A phenylalanine on an exposed strand marks the site on this target, a DUF2116 family Zn-ribbon domain-containing protein from Mucilaginibacter. A 93-residue minibinder pairs with its backbone and rests against its ring. Every structure and binding outcome here comes from computation rather than experiment.

Target: MIRLTPEENDRKCEECGKGLHGRIDQRFCNDLCRNDYNRKKRLFEKSIEPPFIRQVINVIRRNHKILERYNDGSDNRLVSRQELIERGFSFKFFTSIYQTQKGDIYHYVFDYGWLATESGKILLVRKIEQADI

Starting binder: GEEPELTLVSRRPDRLEVRLRDADGYEVVFEFDAFKHLVEAYENGEKIAEFYVLFLGKNQFLVAAIGKGDYEDPALMRLLMFFLEVIRQEFYQ

The two are predicted to dock like this:
């Protein structure tokens, strides 16, 4: 539950950002702002996918395939960062993040994940729940 | 694990800008541009990171760190994770 409400005495128009001085339920300073806001909302609902979407998906697929090769159904593995780089792994591309109570950050491509350890090696893990869509 | 303090900077149908401050006092301003699928992160007005964020379904974002952003910085990633949940609730529920 995340609230995005301004303070009661600092209300602003949701389109132009000017201060609002009317009723507490006022969202826009005038009809032009309301109409512009609604027009933009409709355009957002029809937005075009970014030009890089296929390329990003392809990198994610490659990352998944690379990590899959290390999973033989046994324990988690430690692999050098350089080895993963040489195989074409891209650490900047992921589908989810999992933060442990200790503050460690695992990055995942669906069900396969990685953690940079203190030794500099990368711990490879699998967590099927991270692939839930 | 205390939730960061969130201050709304601006909200439009295609954009969201918030300031997040964690318990240690680390502060980042995030801006999401829904048409570009772009998240930018700023410290003291200086852009420190960029991410493409794509919606893959109800529970997943596809995140691609762009340029020099420090995707391994735990403090930045914790705040990013929180902001991604804000985006999901505001734009993709």
């Amino acid at each position: 539950m995340i609230r995005l409400t301004p303070e009661e005495n600092d209300r602003k128009c949701e389109e132009c950002g000017k201060g609002l001085h009317g009723r507490i339920d006022q969202r826009f300073c005038n009809d032009l702002c309301r109409n512009d806001y609604n027009r933009k909302k409709r355009l957002f609902e029809k937005s075009i996918e970014p030009p890089f979407i296929r390329q990003v998906i392809n990198v994610i697929r490659r990352n998944h395939k690379i990590l899959e090769r290390y999973n033989d159904g046994s324990d988690n593995r430690l692999v050098s960062r350089q080895e993963l780089i040489e195989r074409g792994f891209s650490f900047k591309f992921f589908t989810s993040i999992y933060q442990t109570q200790k503050g460690d950050i695992y990055h995942y491509v669906f069900d396969y994940g990685w953690l940079a350890t203190e030794s500099g090696k990368i711990l490879l893990v699998r967590k099927i729940e991270q692939a839930d869509i | 694990g205390e939730e960061p303090e969130l201050t709304l900077v601006s909200r439009r149908p295609d954009r969201l800008e918030v300031r997040l401050r964690d318990a240690d006092g680390y502060e980042v301003v995030f801006e999401f541009d829904a048409f570009k699928h772009l998240v930018e992160a700023y410290e003291n007005g200086e852009k420190i990171a960029e991410f493409y964020v794509l919606f893959l379904g109800k529970n997943q974002f596809l995140v691609a760190a762009i340029g020099k952003g420090d995707y391994e910085d735990p403090a930045l990633m914790r705040l990013l994770m929180f902001f991604l949940e804000v985006i999901r609730q505001e734009f993709y529920q």

That phenylalanine is target F94, and binder V63 is its partner. Each design is compared with the parent, the best sequence so far, and all edits are to the binder.

The first design combines L6F, at a strand leucine touching target L4, with F35E, at a loop ring against target L43 and F44. The pair appears neutral for predicted binding. F6 only grazes target I2 and E35 holds no lasting contact, suggesting that the old contacts are dispensable.

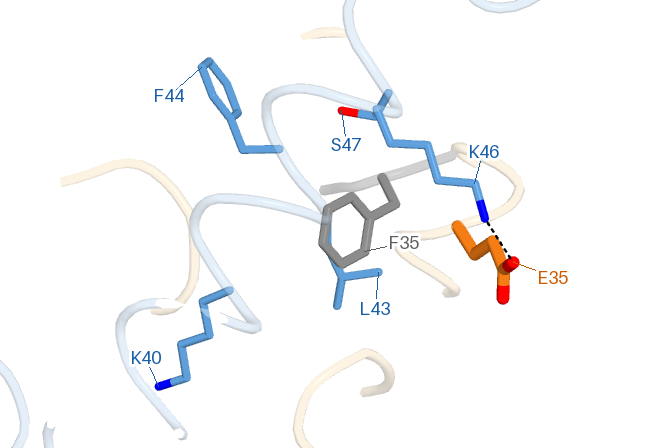
F35E beside target L43 and F44, with the old side chain gray, the new one orange and target residues blue. Here and below, any dashes link polar atoms that lie close in one sampled model; the text follows the consensus of the predictions, so the two can differ.

Next come R12K, A34E and Y52Q. R12 hydrogen-bonds to the backbone of target E15, while A34 and Y52 lean on target F44 and F52, respectively. Their predicted effect is to weaken binding. The variant cannot be placed reliably, so contacts offer no explanation.

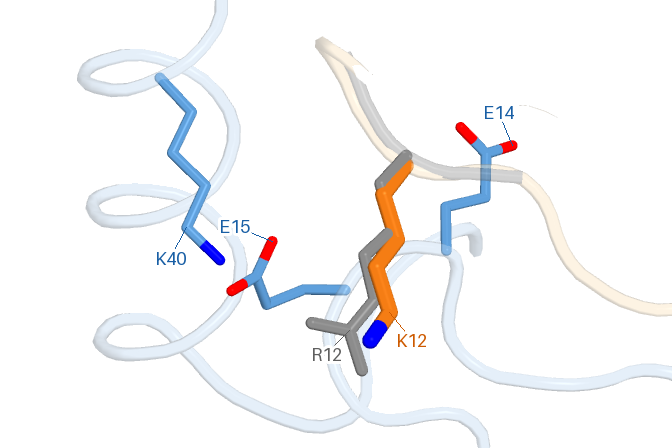
R12K laid onto the parent's pose, near target E14, E15 and K40.

F61Y, L62R and F91W change a ring skimming target F94 to S96, a strand leucine against target V56, I57 and I60, and a helix ring on target F44. This variant probably binds worse, by the prediction. No dependable pose emerges. Putting arginine's charge in a hydrophobic patch is a plausible cause, though no edit is isolated.

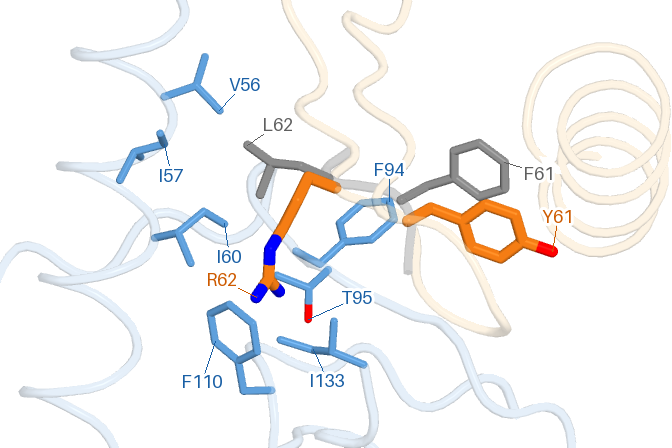
L62R and F61Y laid onto the parent's pose, near target V56, I57, I60 and F94.

N59I replaces a loop asparagine lying against target I133. Predicted binding appears unchanged. Isoleucine keeps that contact while binder L56 loses target F110, so extra hydrophobicity here seems to buy little.

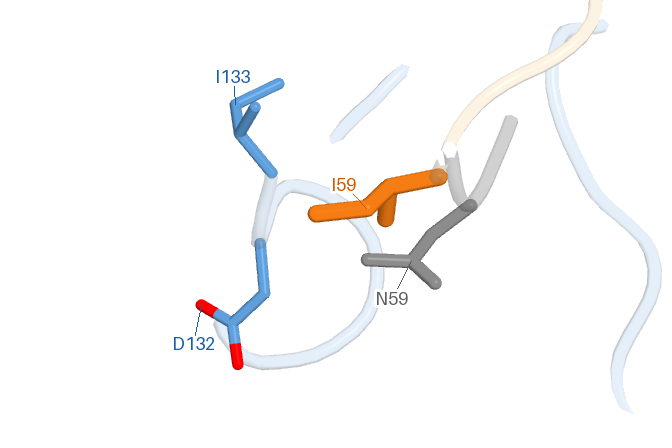
N59I beside target D132 and I133.

L62Y revisits the leucine on target V56, I57 and I60, alongside F82W and V86A, at helix positions touching target I2. Together they leave computed binding about as it is. Y62 meets target I57, I60, T95 and F110, W82 keeps target I2, and A86 hardly reaches it. The patch apparently has room for a larger uncharged residue at 62.

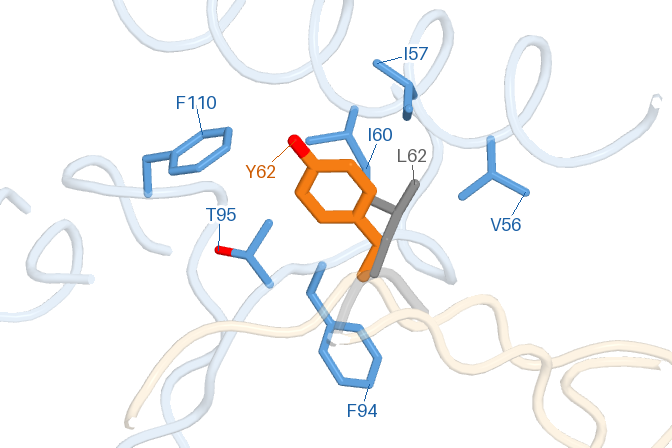
L62Y among target I57, I60, T95 and F110.

Y52F removes the hydroxyl from a strand tyrosine resting on target F52. The variant is expected to bind worse. Its placement is too uncertain to show why so small a change matters.

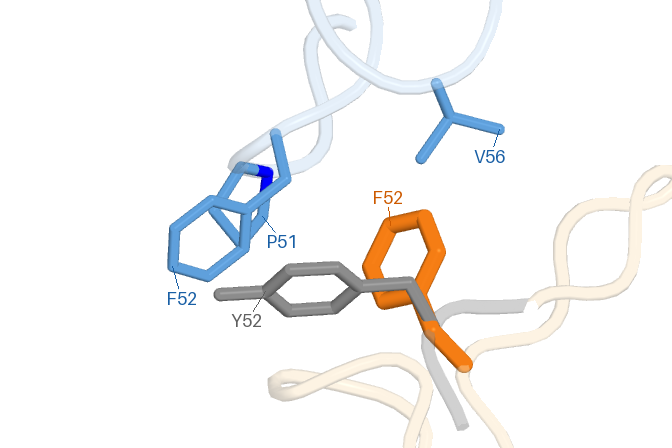
Y52F near target P51, F52 and V56.

L54Y and M81K, still on the starting sequence, alter a strand leucine against target I53 and a helix methionine against target I97. They appear to boost predicted binding greatly, and this design becomes the parent. Y54 spans target E49, P50 and I53, K81 retains target I97, and binder L8 pairs with the backbone of target T5, although binder N59 and Q60 let go of target I133. The ring's wider coverage may help, but neither edit can be credited alone.

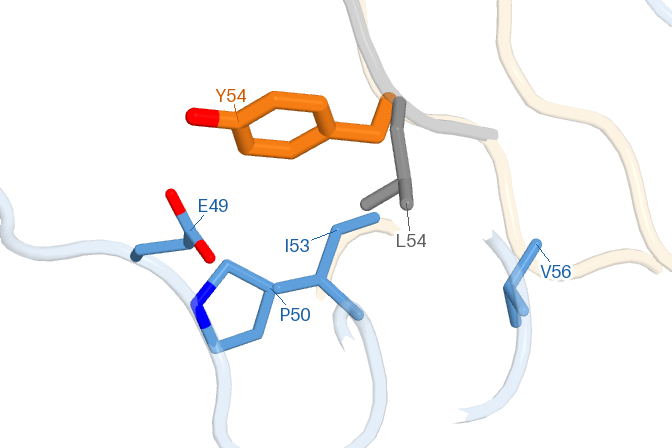
L54Y beside target E49, P50 and I53.

D14E lengthens a loop residue with no stable contact, and Q89R replaces a helix glutamine that touches target M1 and hydrogen-bonds to the backbone of target I2. Their computed effect is to leave binding much the same. E14 just brushes target K40 and R89 target I2, so the glutamine's bond seems expendable.

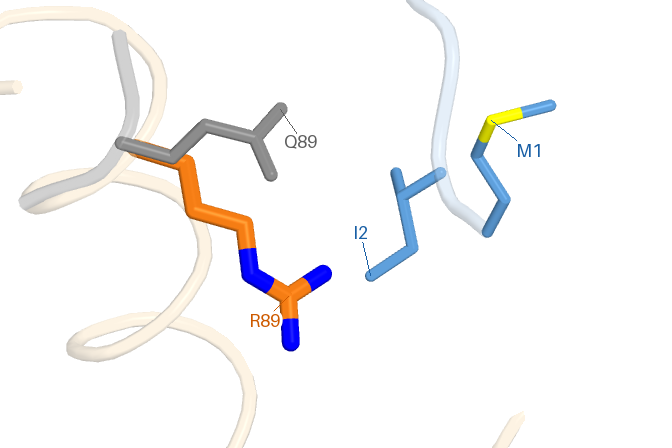
Q89R near target M1 and I2.

M77Q changes a helix methionine lying against target I105 and H107. The variant is predicted to bind better and becomes the parent. Glutamine keeps both contacts and adds a hydrogen bond to target H107. It likely suits the spot by offering methionine's reach with a polar tip for the histidine.

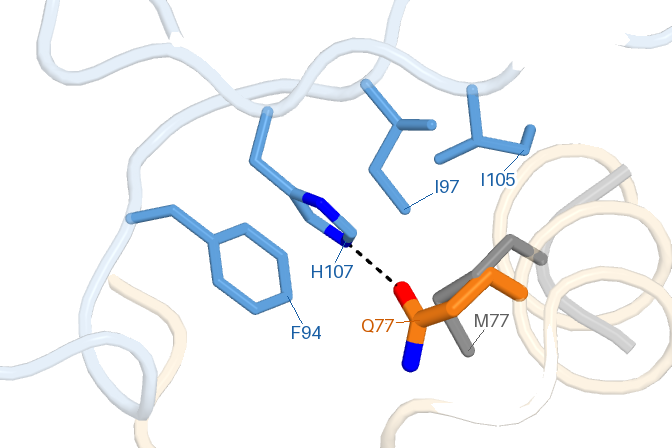
M77Q beside target I97, I105 and H107.

Y52L swaps the tyrosine on target F52 for an aliphatic residue. In the model, it appears neutral. Leucine maintains the contact, so this parent seems to need neither ring nor hydroxyl. Phenylalanine's poorer showing on the earlier parent remains unexplained.

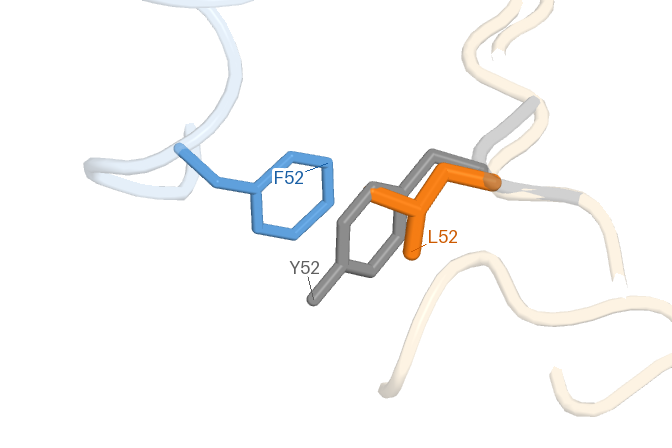
Y52L beside target F52.

L16M edits a strand leucine that scarcely reaches target L4. It leaves predicted binding about where it is. Methionine finds no regular partner, consistent with a peripheral position.

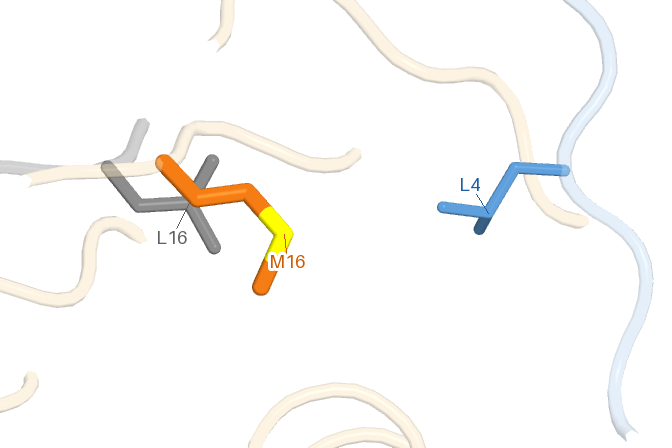
L16M near target L4.

K36P and F61L replace a loop lysine grazing target F52 and a strand phenylalanine whose backbone pairs with target T95. The variant is computed to bind worse. Both contacts survive, but binder F35 loses target L43 and binder L8 unpairs from target T5. Proline may distort the loop, or leucine may support the strand less well; the contacts do not decide.

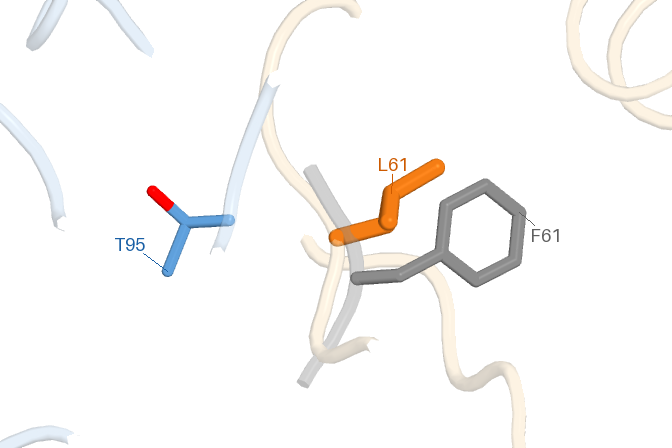
F61L beside target T95.

A34F, F35Q and K36Y rewrite a loop that lies on target L43, F44 and S47 and skims target F52. They appear to compromise predicted binding. None of the new residues holds a contact. Since the design with F35E is neutral, disengaging the whole loop may matter more than losing that ring.

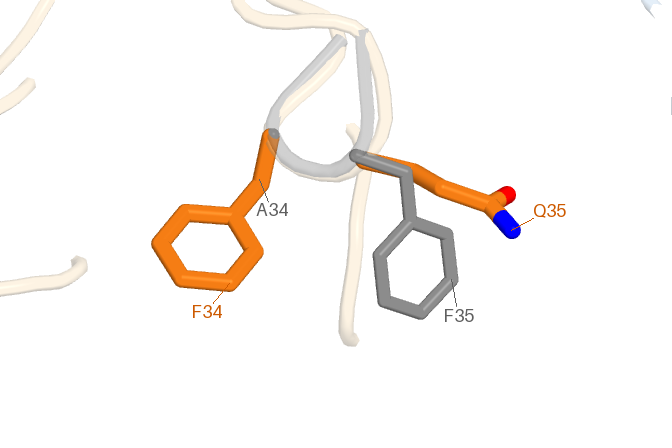
F35Q and A34F, with the parent laid onto the new pose and no target residue near enough to draw.

K58L removes a loop lysine that salt-bridges target D132 and touches target I133, while Q77L removes the glutamine bonded to target H107. Their predicted effect is to weaken binding sharply. L58 keeps only target I133, and L77 rests on target I97 and I105. Leucine can supply neither polar interaction, a likely cost whose split between the edits is unknown.

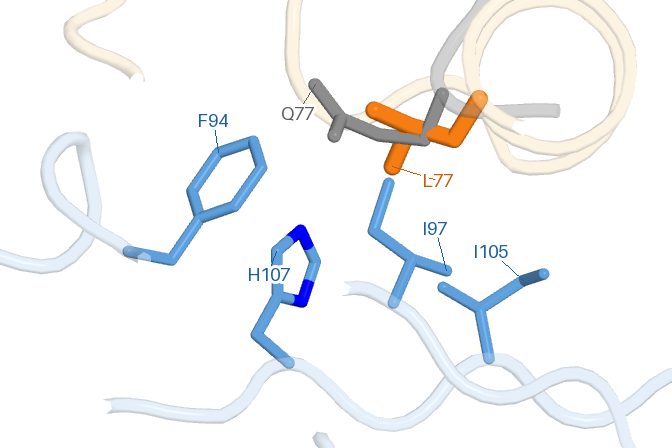
Q77L among target I97, I105 and H107.

F35A trims the ring on target L43, F44 and S47, and E90S shortens a helix glutamate on target L4. The variant probably binds about equally, as modelled. A35 falls out of contact and S90 nearly does, again suggesting that F35 contributes little.

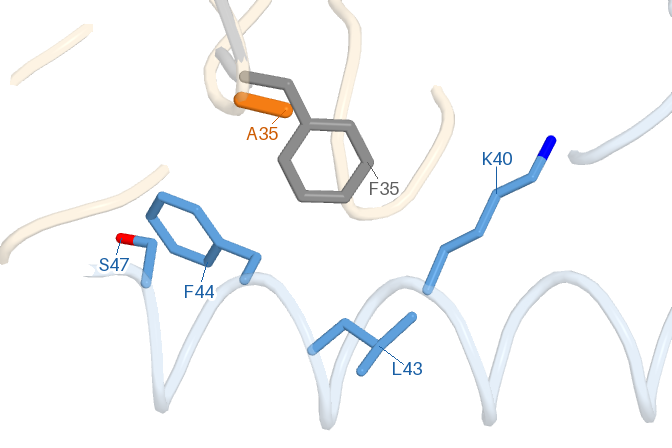
F35A near target L43, F44 and S47.

R12K, D14E and Q60N come together. R12 bonds to the backbone of target E15, D14 grazes target K40, and Q60, on the pairing strand, bonds to target T95 and the backbone of target Q130. The edits appear to boost predicted binding, and all three carry forward. K12 and E14 make no lasting contact, whereas N60 keeps both bonds, adds one to the backbone of target D132 and nestles against target T95 and I133. A closer fit of the shorter amide is plausible, but it is not tested alone.

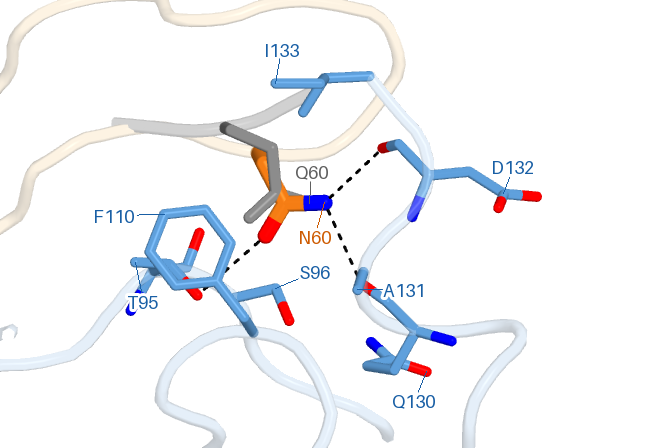
Q60N among target T95, Q130, D132 and I133.

N60Q and Q77M restore two starting residues, replacing the amides bonded to target T95, Q130 and D132 and to target H107. What they do to computed binding is weaken it greatly. Much of the packing remains, but the bonds to target D132 and H107 vanish, which supports a role for one or both.

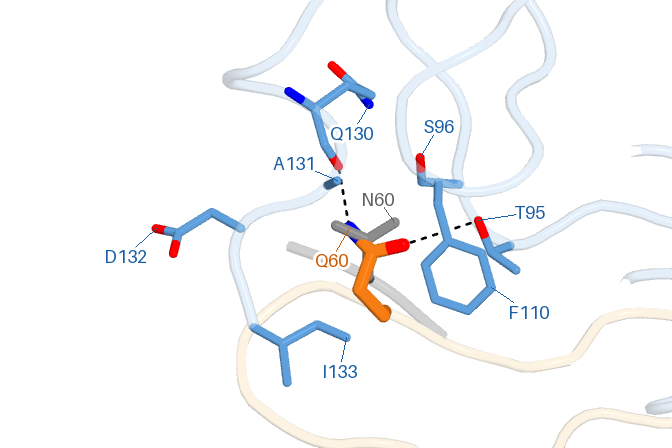
N60Q among target T95, Q130, D132 and I133.

H37L, N60H and Y71W change a strand histidine on target P50 and F52, the asparagine linking target T95 to the target's tail, and a loop tyrosine on target K92. The variant is predicted to bind far worse. With no trustworthy pose, the cause stays open, though histidine may fit poorly in asparagine's space.

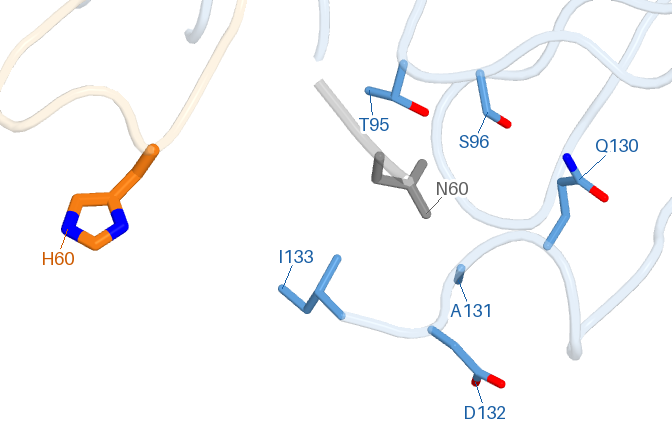
N60H laid onto the parent's pose, near target T95, Q130 and D132.

G1Y enlarges the terminal glycine, which just reaches target Q101, and L80W enlarges a helix leucine against target I97. They appear to compromise predicted binding severely. Y1 only skims target Q99, and W80 target F94 and I97, while binder N60, A64 and Q77 each lose some packing. Tryptophan may wedge the surfaces apart, although G1Y cannot be excluded.

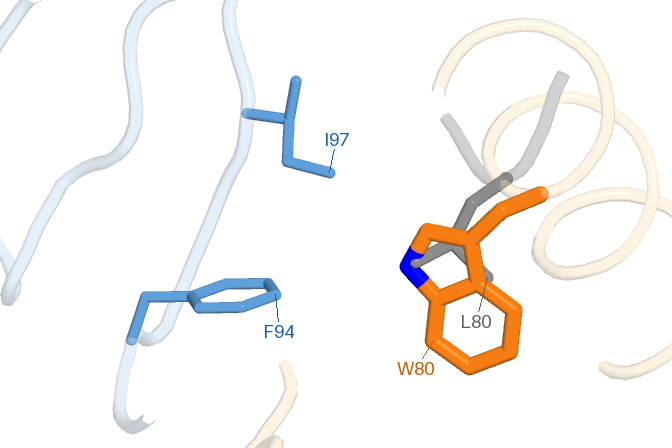
L80W beside target F94 and I97.

The best design overall carries R12K, D14E, L54Y, Q60N, M77Q and M81K, and is predicted to bind far better than the start, with a confidently modelled interface.

Final binder: GEEPELTLVSRKPERLEVRLRDADGYEVVFEFDAFKHLVEAYENGEKIAEFYVYFLGKNNFLVAAIGKGDYEDPALQRLLKFFLEVIRQEFYQ

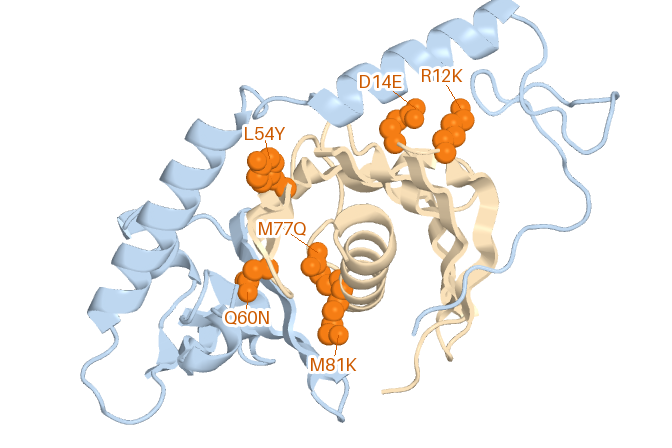
The final complex, with the target pale blue, the binder pale orange and side chains that differ from the start as orange spheres.

The predictions favor a binder strand whose backbone, at 61, 63 and 65, pairs with target T95, F94 and K92, with uncharged, largely hydrophobic side chains at 62 and 64 facing target I53, V56, I57 and I60. Around it they favor amides of the appropriate length: glutamine at 77 for target H107, the only gain traced to a single edit, and probably asparagine at 60 for target T95 and the backbone of target Q130 and D132. Tyrosine at 54, over target P50 and I53, is favored jointly with lysine at 81, along target I97 and Q99.

Binder positions 16, 35, 59, 89 and 90 look tolerant, and 52 accepts tyrosine or leucine against target F52, though phenylalanine fares worse in the starting sequence. The other cautions come from combined edits and are less certain: avoid charge at 62, bulky rings at 60 and 80, leucines in place of polar K58 and Q77, and wholesale changes to the loop at 34 to 36.